This review concerns a heavy-chain/light-chain antibody Fv aimed at a YlmC/YmxH family sporulation protein from Paenisporosarcina. Every structure and every outcome described here was computed, and none was measured. Residues are numbered sequentially along each chain as shown.

Target: MKFTDIQQKEFIEASDGRMLGFVNDARISKENGTIESFFLAEPKKMLELFSGNRPTIVIRLSDIKVIGKDVVIVQSRGSEQG

Starting design: VH: QVQLVQSGAEVKKPGASVKVSCKASGYISTINAAHWVRQAPGQGLEWMGNIIPSVGYVNYAEKFKNRVTMTRDTSISTAYMELSRLRSDDTAVYYCARANNQGALEYWGQGTLVTVSS VL: DIVMTQSPLSLPVTPGEPASISCRSSQNLLSFGEDYSLEWYLQKPGQSPQLLIYKASTRASGVPDRFSGSGSGTDFTLKISRVEAEDVGVYYCFQQLKVPHTFGQGTKVEIK

Predicted structure:
């Protein structure tokens, strides 16, 4: 899977199904060159126009539960099934 | 305008199963979760579980995990909840609800009364 | 499980007066994006529940501005600035941070 492939997928919170956004950046380990996390953002054009600063959502790879065709299901660090 | 229409009331004996349907008219994304919430007579609301229709990802409350199955048919915009091994304390109105993009339960069905009596 | 505790459980009101409902969670409800996974629902007599507030403080579409939500961490409040006769019913807080998602016990608002 290419990075550009995952950038096309919408990230969804597993517990409630809320939309979290799309990958626009990644954190890479200096020690071994692996991806440690993704950074999600909402569309940037609205931020430029309305000067709203929202916290960047950080998704660790261990938060990923399902990678589908059009979506990625992630679980909040404070949420578990069962 | 989104409307959720649930299947009709049911009367069941203990030990039986019930399957409630919830059909959406109007547009709801298959990413938006479908939730099931029940309310026993004179009681509060109790969340049972949900499903994300696009991928079939489910979350069940542990209380129901061994007795409930939540499914969907996206081709007809319908979610289903099946509860097995019914007991008299499963008598309740069963609501479906659909989440908005923020995960909140914005759309609710009319409720389905399930009565379990011997 | 996260326990949601509402206070009061019964709230008789006079139309035109303010009302306030407290909801406390057994755990902090902070989620992704610094949002609180806390919602308020109203169930009017004989009706299905309806969404009032999500993310602790955001009003749902079509909800009058006399309704407001506030709070953070584990303490949340729903306020009605001027109660109207159509506001009677049972109010529930609801958390979606952890499975199982849980409602408060409900607060019955009625005209005295």
């Amino acid at each position: 899977m290419k990075f550009t492939d995952i950038q096309q997928k919408e990230f969804i919170e597993a517990s409630d199904g809320r939309m979290l956004g799309f990958v626009n950046d990644a954190r890479i380990s200096k020690e071994n060159g692996t991806i440690e996390s993704f950074f999600l953002a909402e569309p940037k054009k609205m931020l430029e126009l309305f000067s709203g600063n929202r916290p960047t959502i950080v998704i660790r790879l261990s938060d990923i539960k399902v990678i589908g065709k059009d979506v990625v299901i992630v679980q909040s660090r404070g949420s578990e099934q069962g | 305008q989104v409307q959720l229409v649930q299947s009709g009331a049911e009367v069941k004996k203990p030990g039986a199963s019930v399957k409630v349907s919830c059909k959406a008219s109007g547009y709801i994304s298959t990413i938006n979760a479908a939730h099931w919430v029940r309310q026993a007579p004179g009681q509060g609301l109790e969340w049972m579980g949900n499903i994300i229709p696009s991928v079939g990802y489910v979350n069940y409350a542990e209380k129901f995990k061994n007795r409930v199955t939540m499914t969907r048919d996206t081709s007809i915009s319908t979610a289903y909840m099946e509860l097995s091994r019914l007991r008299s304390d499963d008598t309740a109105v069963y609501y479906c609800a659909r989440a908005n993009n923020q995960g909140a339960l914005e759309y609710w069905g009319q409720g389905t009364l399930v009565t379990v009596s011997s | 499980d996260i326990v949601m505790t509402q206070s009061p459980l019964s709230l008789p009101v006079t139309p035109g007066e303010p009302a306030s409902i407290s909801c406390r969670s057994s755990q902090n409800l902070l989620s992704f994006g610094e949002d609180y996974s806390l919602e308020w629902y109203l169930q009017k007599p004989g009706q299905s529940p309806q969404l009032l507030i999500y993310k602790a403080s955001t009003r749902a579409s079509g909800v009058p501005d006399r309704f407001s939500g506030s709070g953070s961490g584990t303490d949340f409040t729903l306020k009605i600035s001027r109660v109207e006769a159509e506001d009677v019913g049972v109010y529930y807080c609801f958390q979606q941070l952890k499975v199982p998602h849980t409602f408060g016990q409900g607060t019955k608002v009625e005209i005295k």

In the starting model, both chains met the target around a loop running from Ala14 to Met19 and the strands beside it. On the heavy-chain side, Ile31 lay against Ile12, Met19 and Val71. Tyr57 covered Ala14, Lys65, Val66 and Ile73, while the side chains of Asn50 and Asn59 hydrogen-bonded to the backbone of Ser15 and Ala14. Heavy-chain Asn101 paired backbone to backbone with Met19. On the light-chain side, Phe32 sat among Glu13, Leu20, Ile57, Ile59, Gln75 and Ser76, and Asp35 formed a salt bridge with Arg18. His101 hydrogen-bonded to the backbone of Ser15. This was the first working design.

The first mutant joined two CDR-L1 edits, light-chain F32I/S37Y. Phe32 had the broad apolar contacts just described, plus a backbone hydrogen bond to Arg18; Ser37 only grazed Asp16. The pair was predicted to be neutral, and the working design stayed as it was. Ile32 kept only Ser76, while Tyr37 gained a hydrogen bond to Arg18 and packed against it. Gains at one position may have offset losses at the other, but the pair cannot show this.

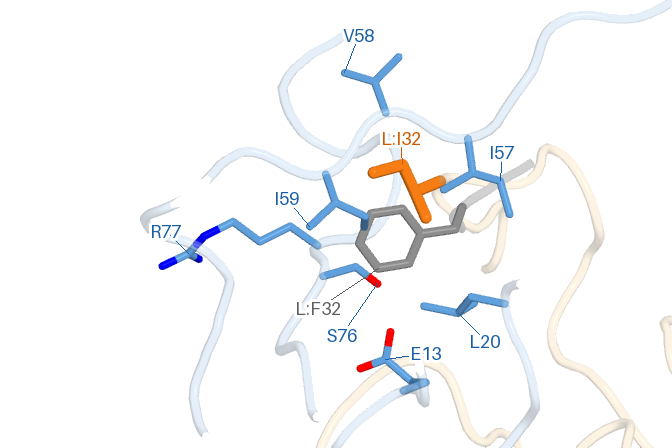
Light-chain F32I near target Glu13, Leu20, Ile57, Ile59 and Ser76, with the old side chain gray, the new one orange and target residues blue. Only one of the repeated predictions is pictured each time, with dashes for its possible hydrogen bonds; only those that persist from model to model count as bonds in the text.

Next came light-chain S31Y, also in CDR-L1, where the small Ser31 hydrogen-bonded to target Arg18. The mutant came out ahead in the prediction and became the working design. Tyr31 hydrogen-bonded to Glu13 and Ser76 and packed against Glu13, Arg18, Leu20 and Gly78, while Ser37 picked up a hydrogen bond to Arg18. A likely reason is that a large aromatic ring with a hydroxyl could serve both the polar and the apolar parts of this mixed surface.

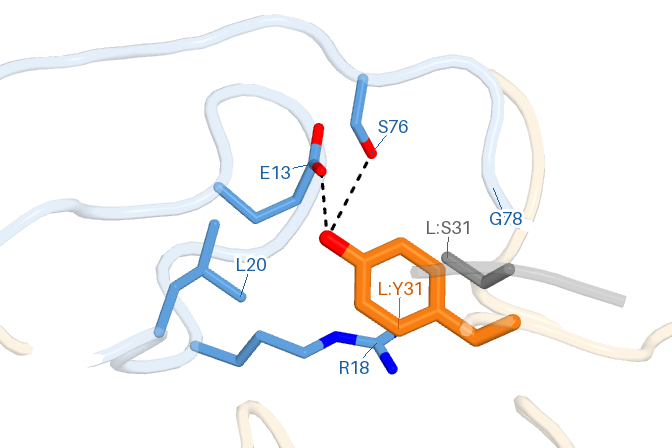
Light-chain S31Y beside target Glu13, Arg18, Leu20, Ser76 and Gly78.

Heavy-chain Y57D changed a CDR-H2 residue whose ring covered Ala14, Lys65, Val66 and Ile73. The edit was predicted to be harmful, so Tyr57 stayed. Asp57 formed a salt bridge with Lys65 but otherwise touched only Ile73. The new charge pair probably did not repay the lost aromatic surface.

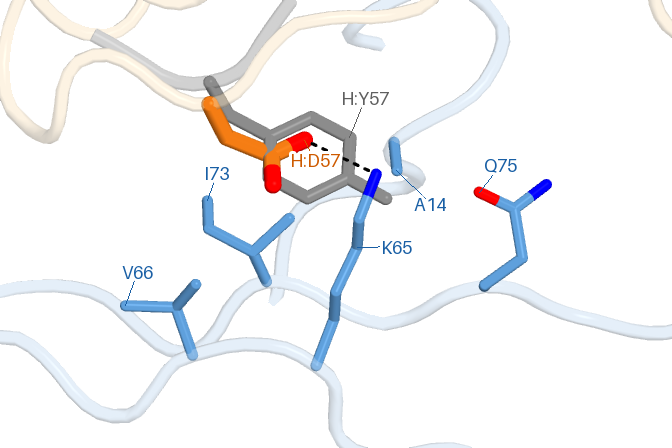
Heavy-chain Y57D near target Ala14, Lys65, Val66 and Ile73.

Light-chain Y31D returned to the tyrosine now in the working design, with its contacts to Glu13, Arg18, Leu20, Ser76 and Gly78. This mutant was predicted to be deleterious and was not kept. Asp31 made salt bridges with Arg18 and Arg77, yet the contacts with Glu13 and Leu20 disappeared. An acid here gives up the ring and brings negative charge toward Glu13, which may be why two arginines were not enough.

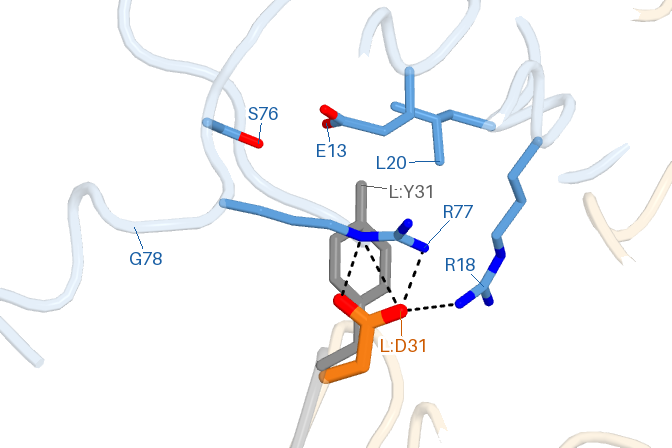
Light-chain Y31D with target Glu13, Arg18, Leu20, Arg77 and Gly78 nearby.

Heavy-chain N50D altered a CDR-H2 side chain that hydrogen-bonded to the backbone of Ser15. It was predicted to be strongly harmful, and Asn50 was retained. Asp50 merely came near Ser15, without the hydrogen bond. The two side chains are almost the same size, so the likely culprit is the exchange of a neutral amide for a negative charge.

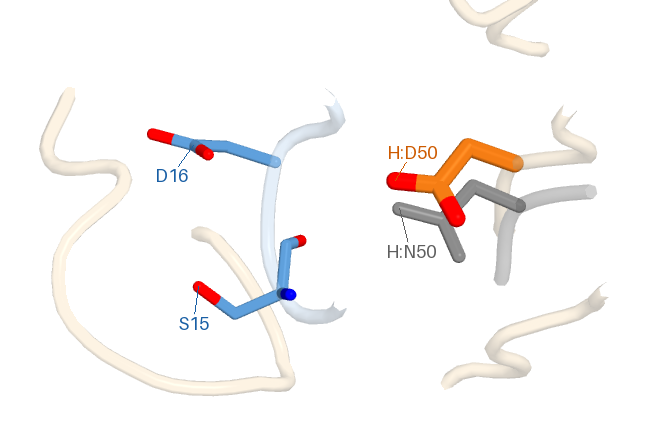
Heavy-chain N50D facing target Ser15 and Asp16.

Two CDR-H2 edits were then combined as heavy-chain S54I/Y57R. Ser54 had little more than a brush with Val71, while Tyr57 still covered Ala14, Lys65, Val66 and Ile73. The double mutant came out behind in the prediction, leaving the working design unchanged. Ile54 did pack on Val71, but Arg57 kept only Lys65. Placing one positive charge against another is a plausible part of the cost, though the two edits were not separated.

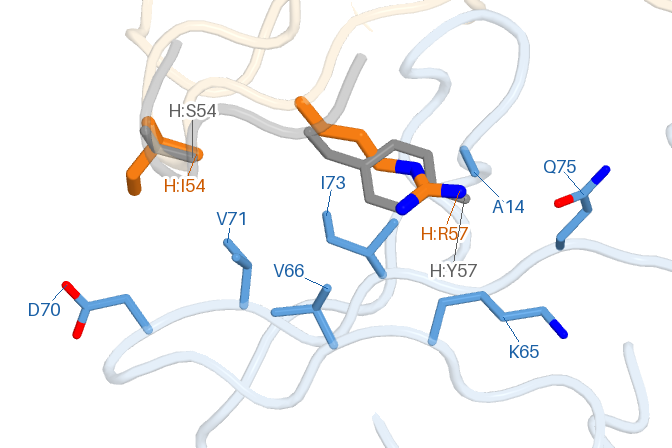
Heavy-chain S54I and Y57R near target Lys65, Val66, Val71 and Ile73.

The next mutant spanned both chains: heavy-chain N101L with light-chain H101Y. Asn101, in CDR-H3, packed on Met19 and paired with it backbone to backbone; His101, in CDR-L3, packed on Ser15 and hydrogen-bonded to its backbone. Together the edits were predicted to be strongly deleterious, and neither was carried forward. Leu101 still packed on Met19 but without the backbone pairing, whereas Tyr101 kept its contacts with Ser15 and added Asp16. The lost pairing is the more visible damage, but the share of each edit remains unknown.

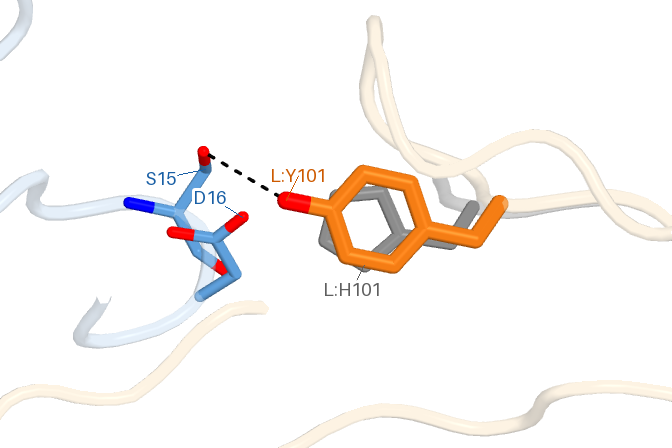
Light-chain H101Y next to target Ser15 and Asp16.

Light-chain Q96N shortened a CDR-L3 side chain that packed on target Asp16. The edit was predicted to be beneficial, and Asn96 entered the working design. It still packed on Asp16, and its backbone now hydrogen-bonded to Arg18. The shorter side chain may have let the loop settle closer to the target.

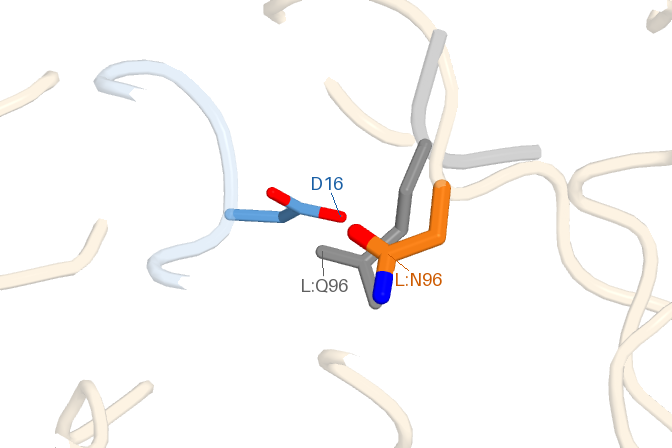
Light-chain Q96N beside target Asp16.

Heavy-chain N101W put a large aromatic residue at the CDR-H3 position that paired with and packed on Met19. The mutant was predicted to be neutral, and Asn101 stayed. Trp101 kept both interactions, while heavy-chain Ile31 lost its contact with Met19. The extra bulk apparently found no useful new surface.

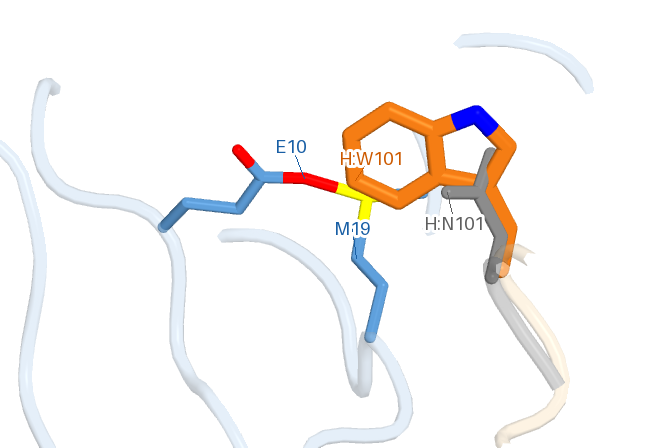
Heavy-chain N101W near target Glu10 and Met19.

Heavy-chain I31Y changed a CDR-H1 residue that packed on Ile12, Met19 and Val71. It came out behind in the prediction and was set aside. Tyr31 held on to Met19 and Val71 but lost Ile12. This patch is wholly apolar, so a larger side chain with a polar hydroxyl was probably a poorer match than isoleucine.

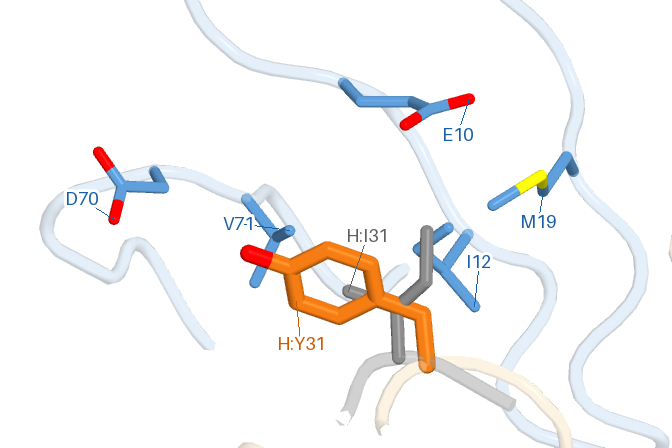
Heavy-chain I31Y against target Ile12, Met19 and Val71.

Light-chain S37H/L97Y paired a CDR-L1 edit with one in CDR-L3. Ser37 hydrogen-bonded to Arg18, and Leu97 packed on Ser79. The double mutant was predicted to be strongly harmful, and the working design was kept. His37 retained the hydrogen bond and added packing on Arg18, but Tyr97 lost Ser79 and only skimmed Ser15. Light-chain Tyr31 also lost its packing on Arg18 and Gly78. The larger ring at 97 may have disturbed its neighbors, although the pair does not isolate it.

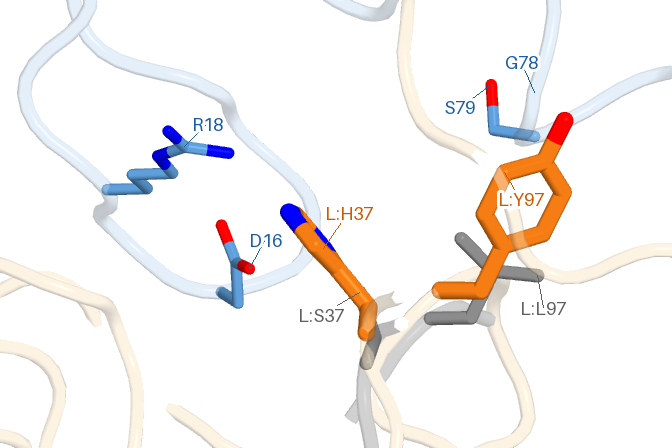
Light-chain S37H and L97Y with target Asp16, Arg18, Gly78 and Ser79.

Heavy-chain N59R replaced a CDR-H2 asparagine whose side chain hydrogen-bonded to the backbone of Ala14. This edit was predicted to be deleterious, so Asn59 remained. Arg59 packed on Ala14 and hydrogen-bonded to Gln75, but the bond to the Ala14 backbone was gone. A compact, neutral amide probably suits this spot better than a long, charged side chain.

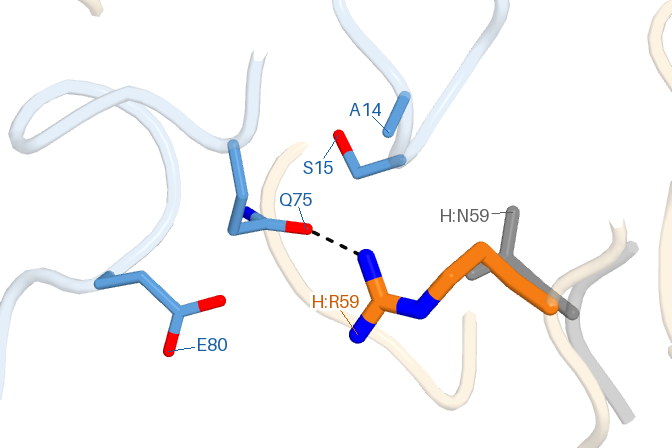
Heavy-chain N59R near target Ala14, Ser15 and Gln75.

Light-chain N96Y revisited the CDR-L3 asparagine that packed on Asp16 and made a backbone hydrogen bond to Arg18. The mutant was predicted to be neutral, and Asn96 was kept. Tyr96 preserved both interactions and added packing on Arg18. That added contact brought no predicted gain, and the contacts do not say why.

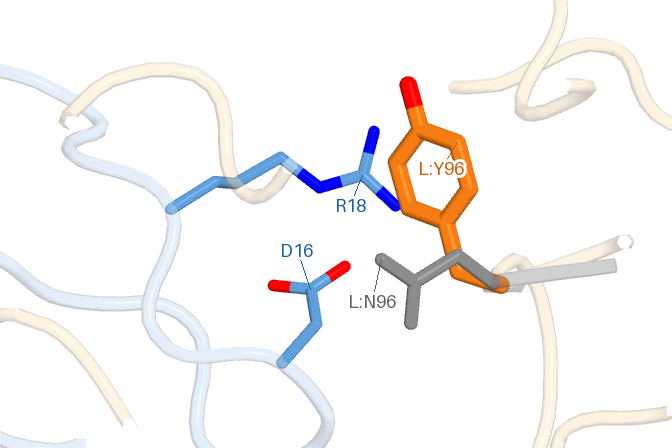
Light-chain N96Y beside target Asp16 and Arg18.

Heavy-chain Y57V was next combined with light-chain F32L. Tyr57 held its usual four residues, while Phe32 packed on Ile57, Ser76, Arg77 and Gly78 and paired with Gly78 backbone to backbone. The combination was predicted to be harmful, and both aromatics stayed. Val57 reached only Ile73, and Leu32 only Ser76. Smaller side chains left much of the target's surface uncovered on both sides, so the loss cannot be assigned to one of them.

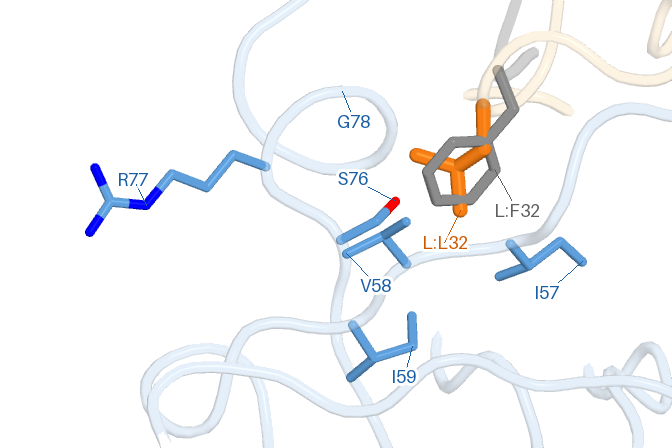
Light-chain F32L near target Ile57, Ser76, Arg77 and Gly78.

Heavy-chain I52V was tried with light-chain S37K. Ile52, in CDR-H2, packed on Gly17 and Ile73; Ser37 hydrogen-bonded to Arg18. Neither gain nor loss was predicted, and the working design stood. Val52 kept Ile73 but not Gly17, while Lys37 formed a salt bridge with Asp16 yet sat close to the like-charged Arg18. That attraction and repulsion may have roughly cancelled.

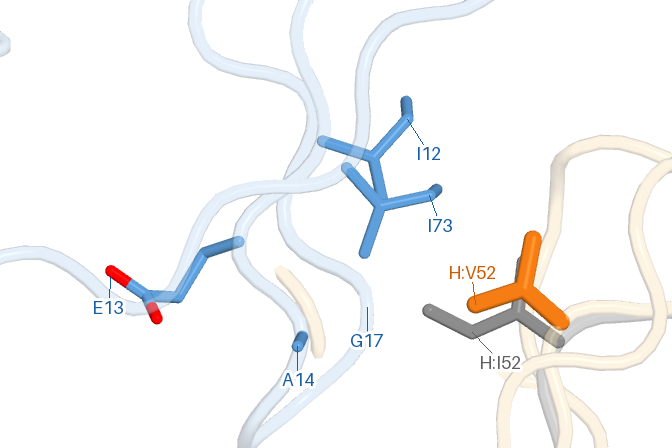
Heavy-chain I52V near target Ala14, Gly17 and Ile73.

Heavy-chain Y57F removed only the hydroxyl from the CDR-H2 tyrosine that covered Ala14, Lys65, Val66 and Ile73. It was predicted to be deleterious, and Tyr57 was retained. Phe57 packed on the same four residues, so lost packing does not account for the result. The polar hydroxyl itself seems to have mattered, perhaps by suiting the polar edge of this surface.

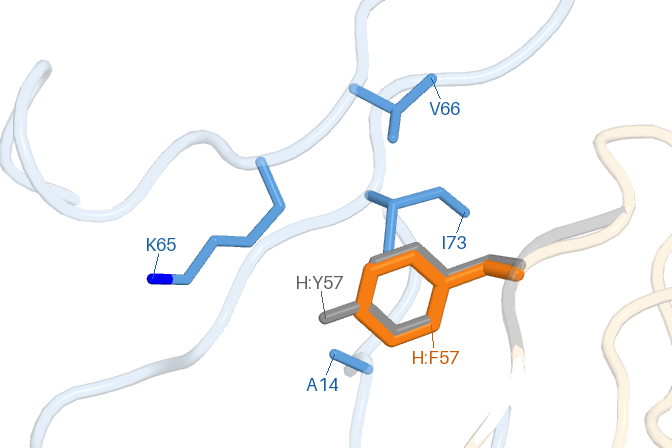
Heavy-chain Y57F over target Ala14, Lys65, Val66 and Ile73.

Heavy-chain N101R was joined to light-chain V99L. Asn101 paired with and packed on Met19, while Val99, in CDR-L3, packed on Ser15. The double mutant was predicted to be beneficial and became the working design. Arg101 kept the Met19 interactions and added a salt bridge with Glu10, and Leu99 still packed on Ser15. Opposite charges make the arginine the easier edit to explain, but the leucine was never tested apart from it.

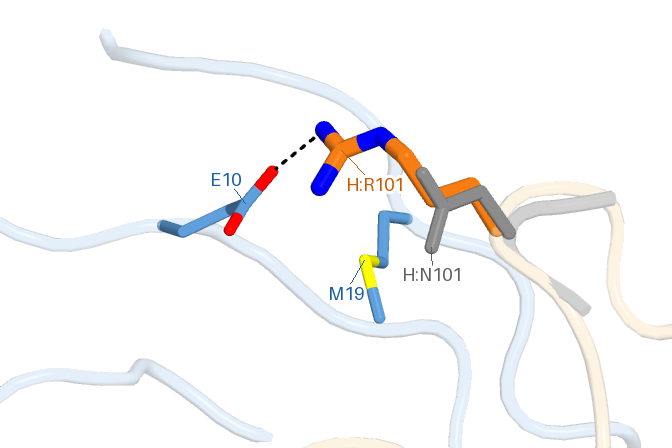
Heavy-chain N101R near target Glu10 and Met19.

Heavy-chain H35N was paired with light-chain Q27A. His35, in CDR-H1, packed on Asp16 and hydrogen-bonded to its backbone; Gln27, in CDR-L1, had no lasting contact with the target. The pair was predicted to be neutral, and neither edit was adopted. Asn35 lost Asp16, Ala27 touched nothing, and the salt bridge between Arg101 and Glu10 also vanished from the model. Why such losses carried no predicted penalty is not clear from the contacts.

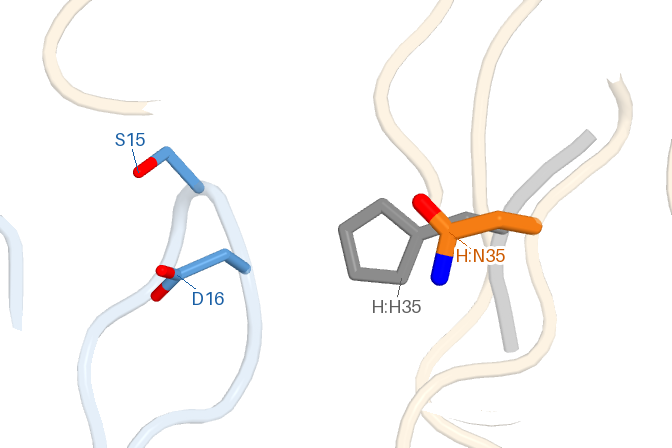
Heavy-chain H35N near target Ser15 and Asp16.

The overall best was therefore the working design carrying heavy-chain N101R and light-chain S31Y, Q96N and V99L. It was predicted to be far better than the starting design, with a confidently modelled interface.

Final design: VH: QVQLVQSGAEVKKPGASVKVSCKASGYISTINAAHWVRQAPGQGLEWMGNIIPSVGYVNYAEKFKNRVTMTRDTSISTAYMELSRLRSDDTAVYYCARANRQGALEYWGQGTLVTVSS VL: DIVMTQSPLSLPVTPGEPASISCRSSQNLLYFGEDYSLEWYLQKPGQSPQLLIYKASTRASGVPDRFSGSGSGTDFTLKISRVEAEDVGVYYCFQNLKLPHTFGQGTKVEIK

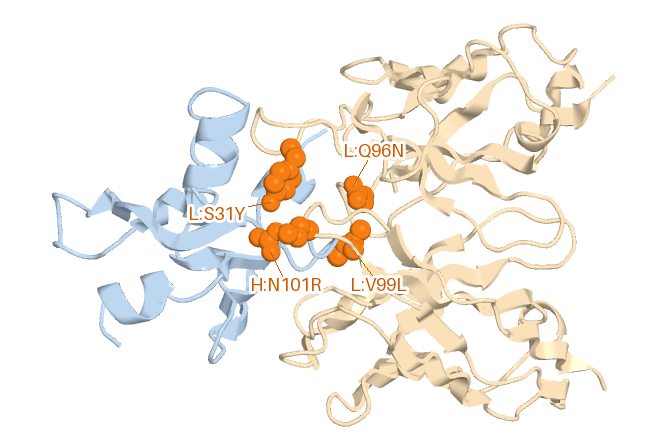
The whole final complex, with the target pale blue, the binder pale orange and the side chains that differ from the start shown as orange spheres.

What the predictions favor for this target is a binder that grips the Ala14 to Met19 loop with neutral polar side chains and covers the neighboring strands with well-chosen aromatic and aliphatic ones. Heavy-chain Tyr57 is the clearest anchor. Aspartate and phenylalanine were each predicted to be worse there, as were the pairs containing arginine or valine, so the position appears to want both the ring and its hydroxyl. Light-chain position 31 likewise favors tyrosine over serine or aspartate, across Glu13, Arg18 and Leu20.

Heavy-chain Asn50 and Asn59 are best left as compact amides facing the loop's backbone; a negative charge at 50 was especially costly in the prediction. Heavy-chain position 31 favors isoleucine against Ile12, Met19 and Val71. At heavy-chain 101, keeping the backbone pairing with Met19 looks prudent. Arginine there can also reach Glu10, but its benefit came together with light-chain V99L, and tryptophan added nothing.

Light-chain position 96 favors asparagine over glutamine, with tyrosine about equal to asparagine. Light-chain Phe32 is a sensible aromatic to keep, though its replacements were tested only in pairs, one neutral and one harmful. Light-chain position 37 gave no clear preference, and changes at light-chain 97 and 101 appeared only within strongly harmful pairs, so they call for caution rather than a firm rule. Above all, a new salt bridge should not be bought with lost packing: at heavy-chain 57 and light-chain 31, that trade was predicted to be a poor one.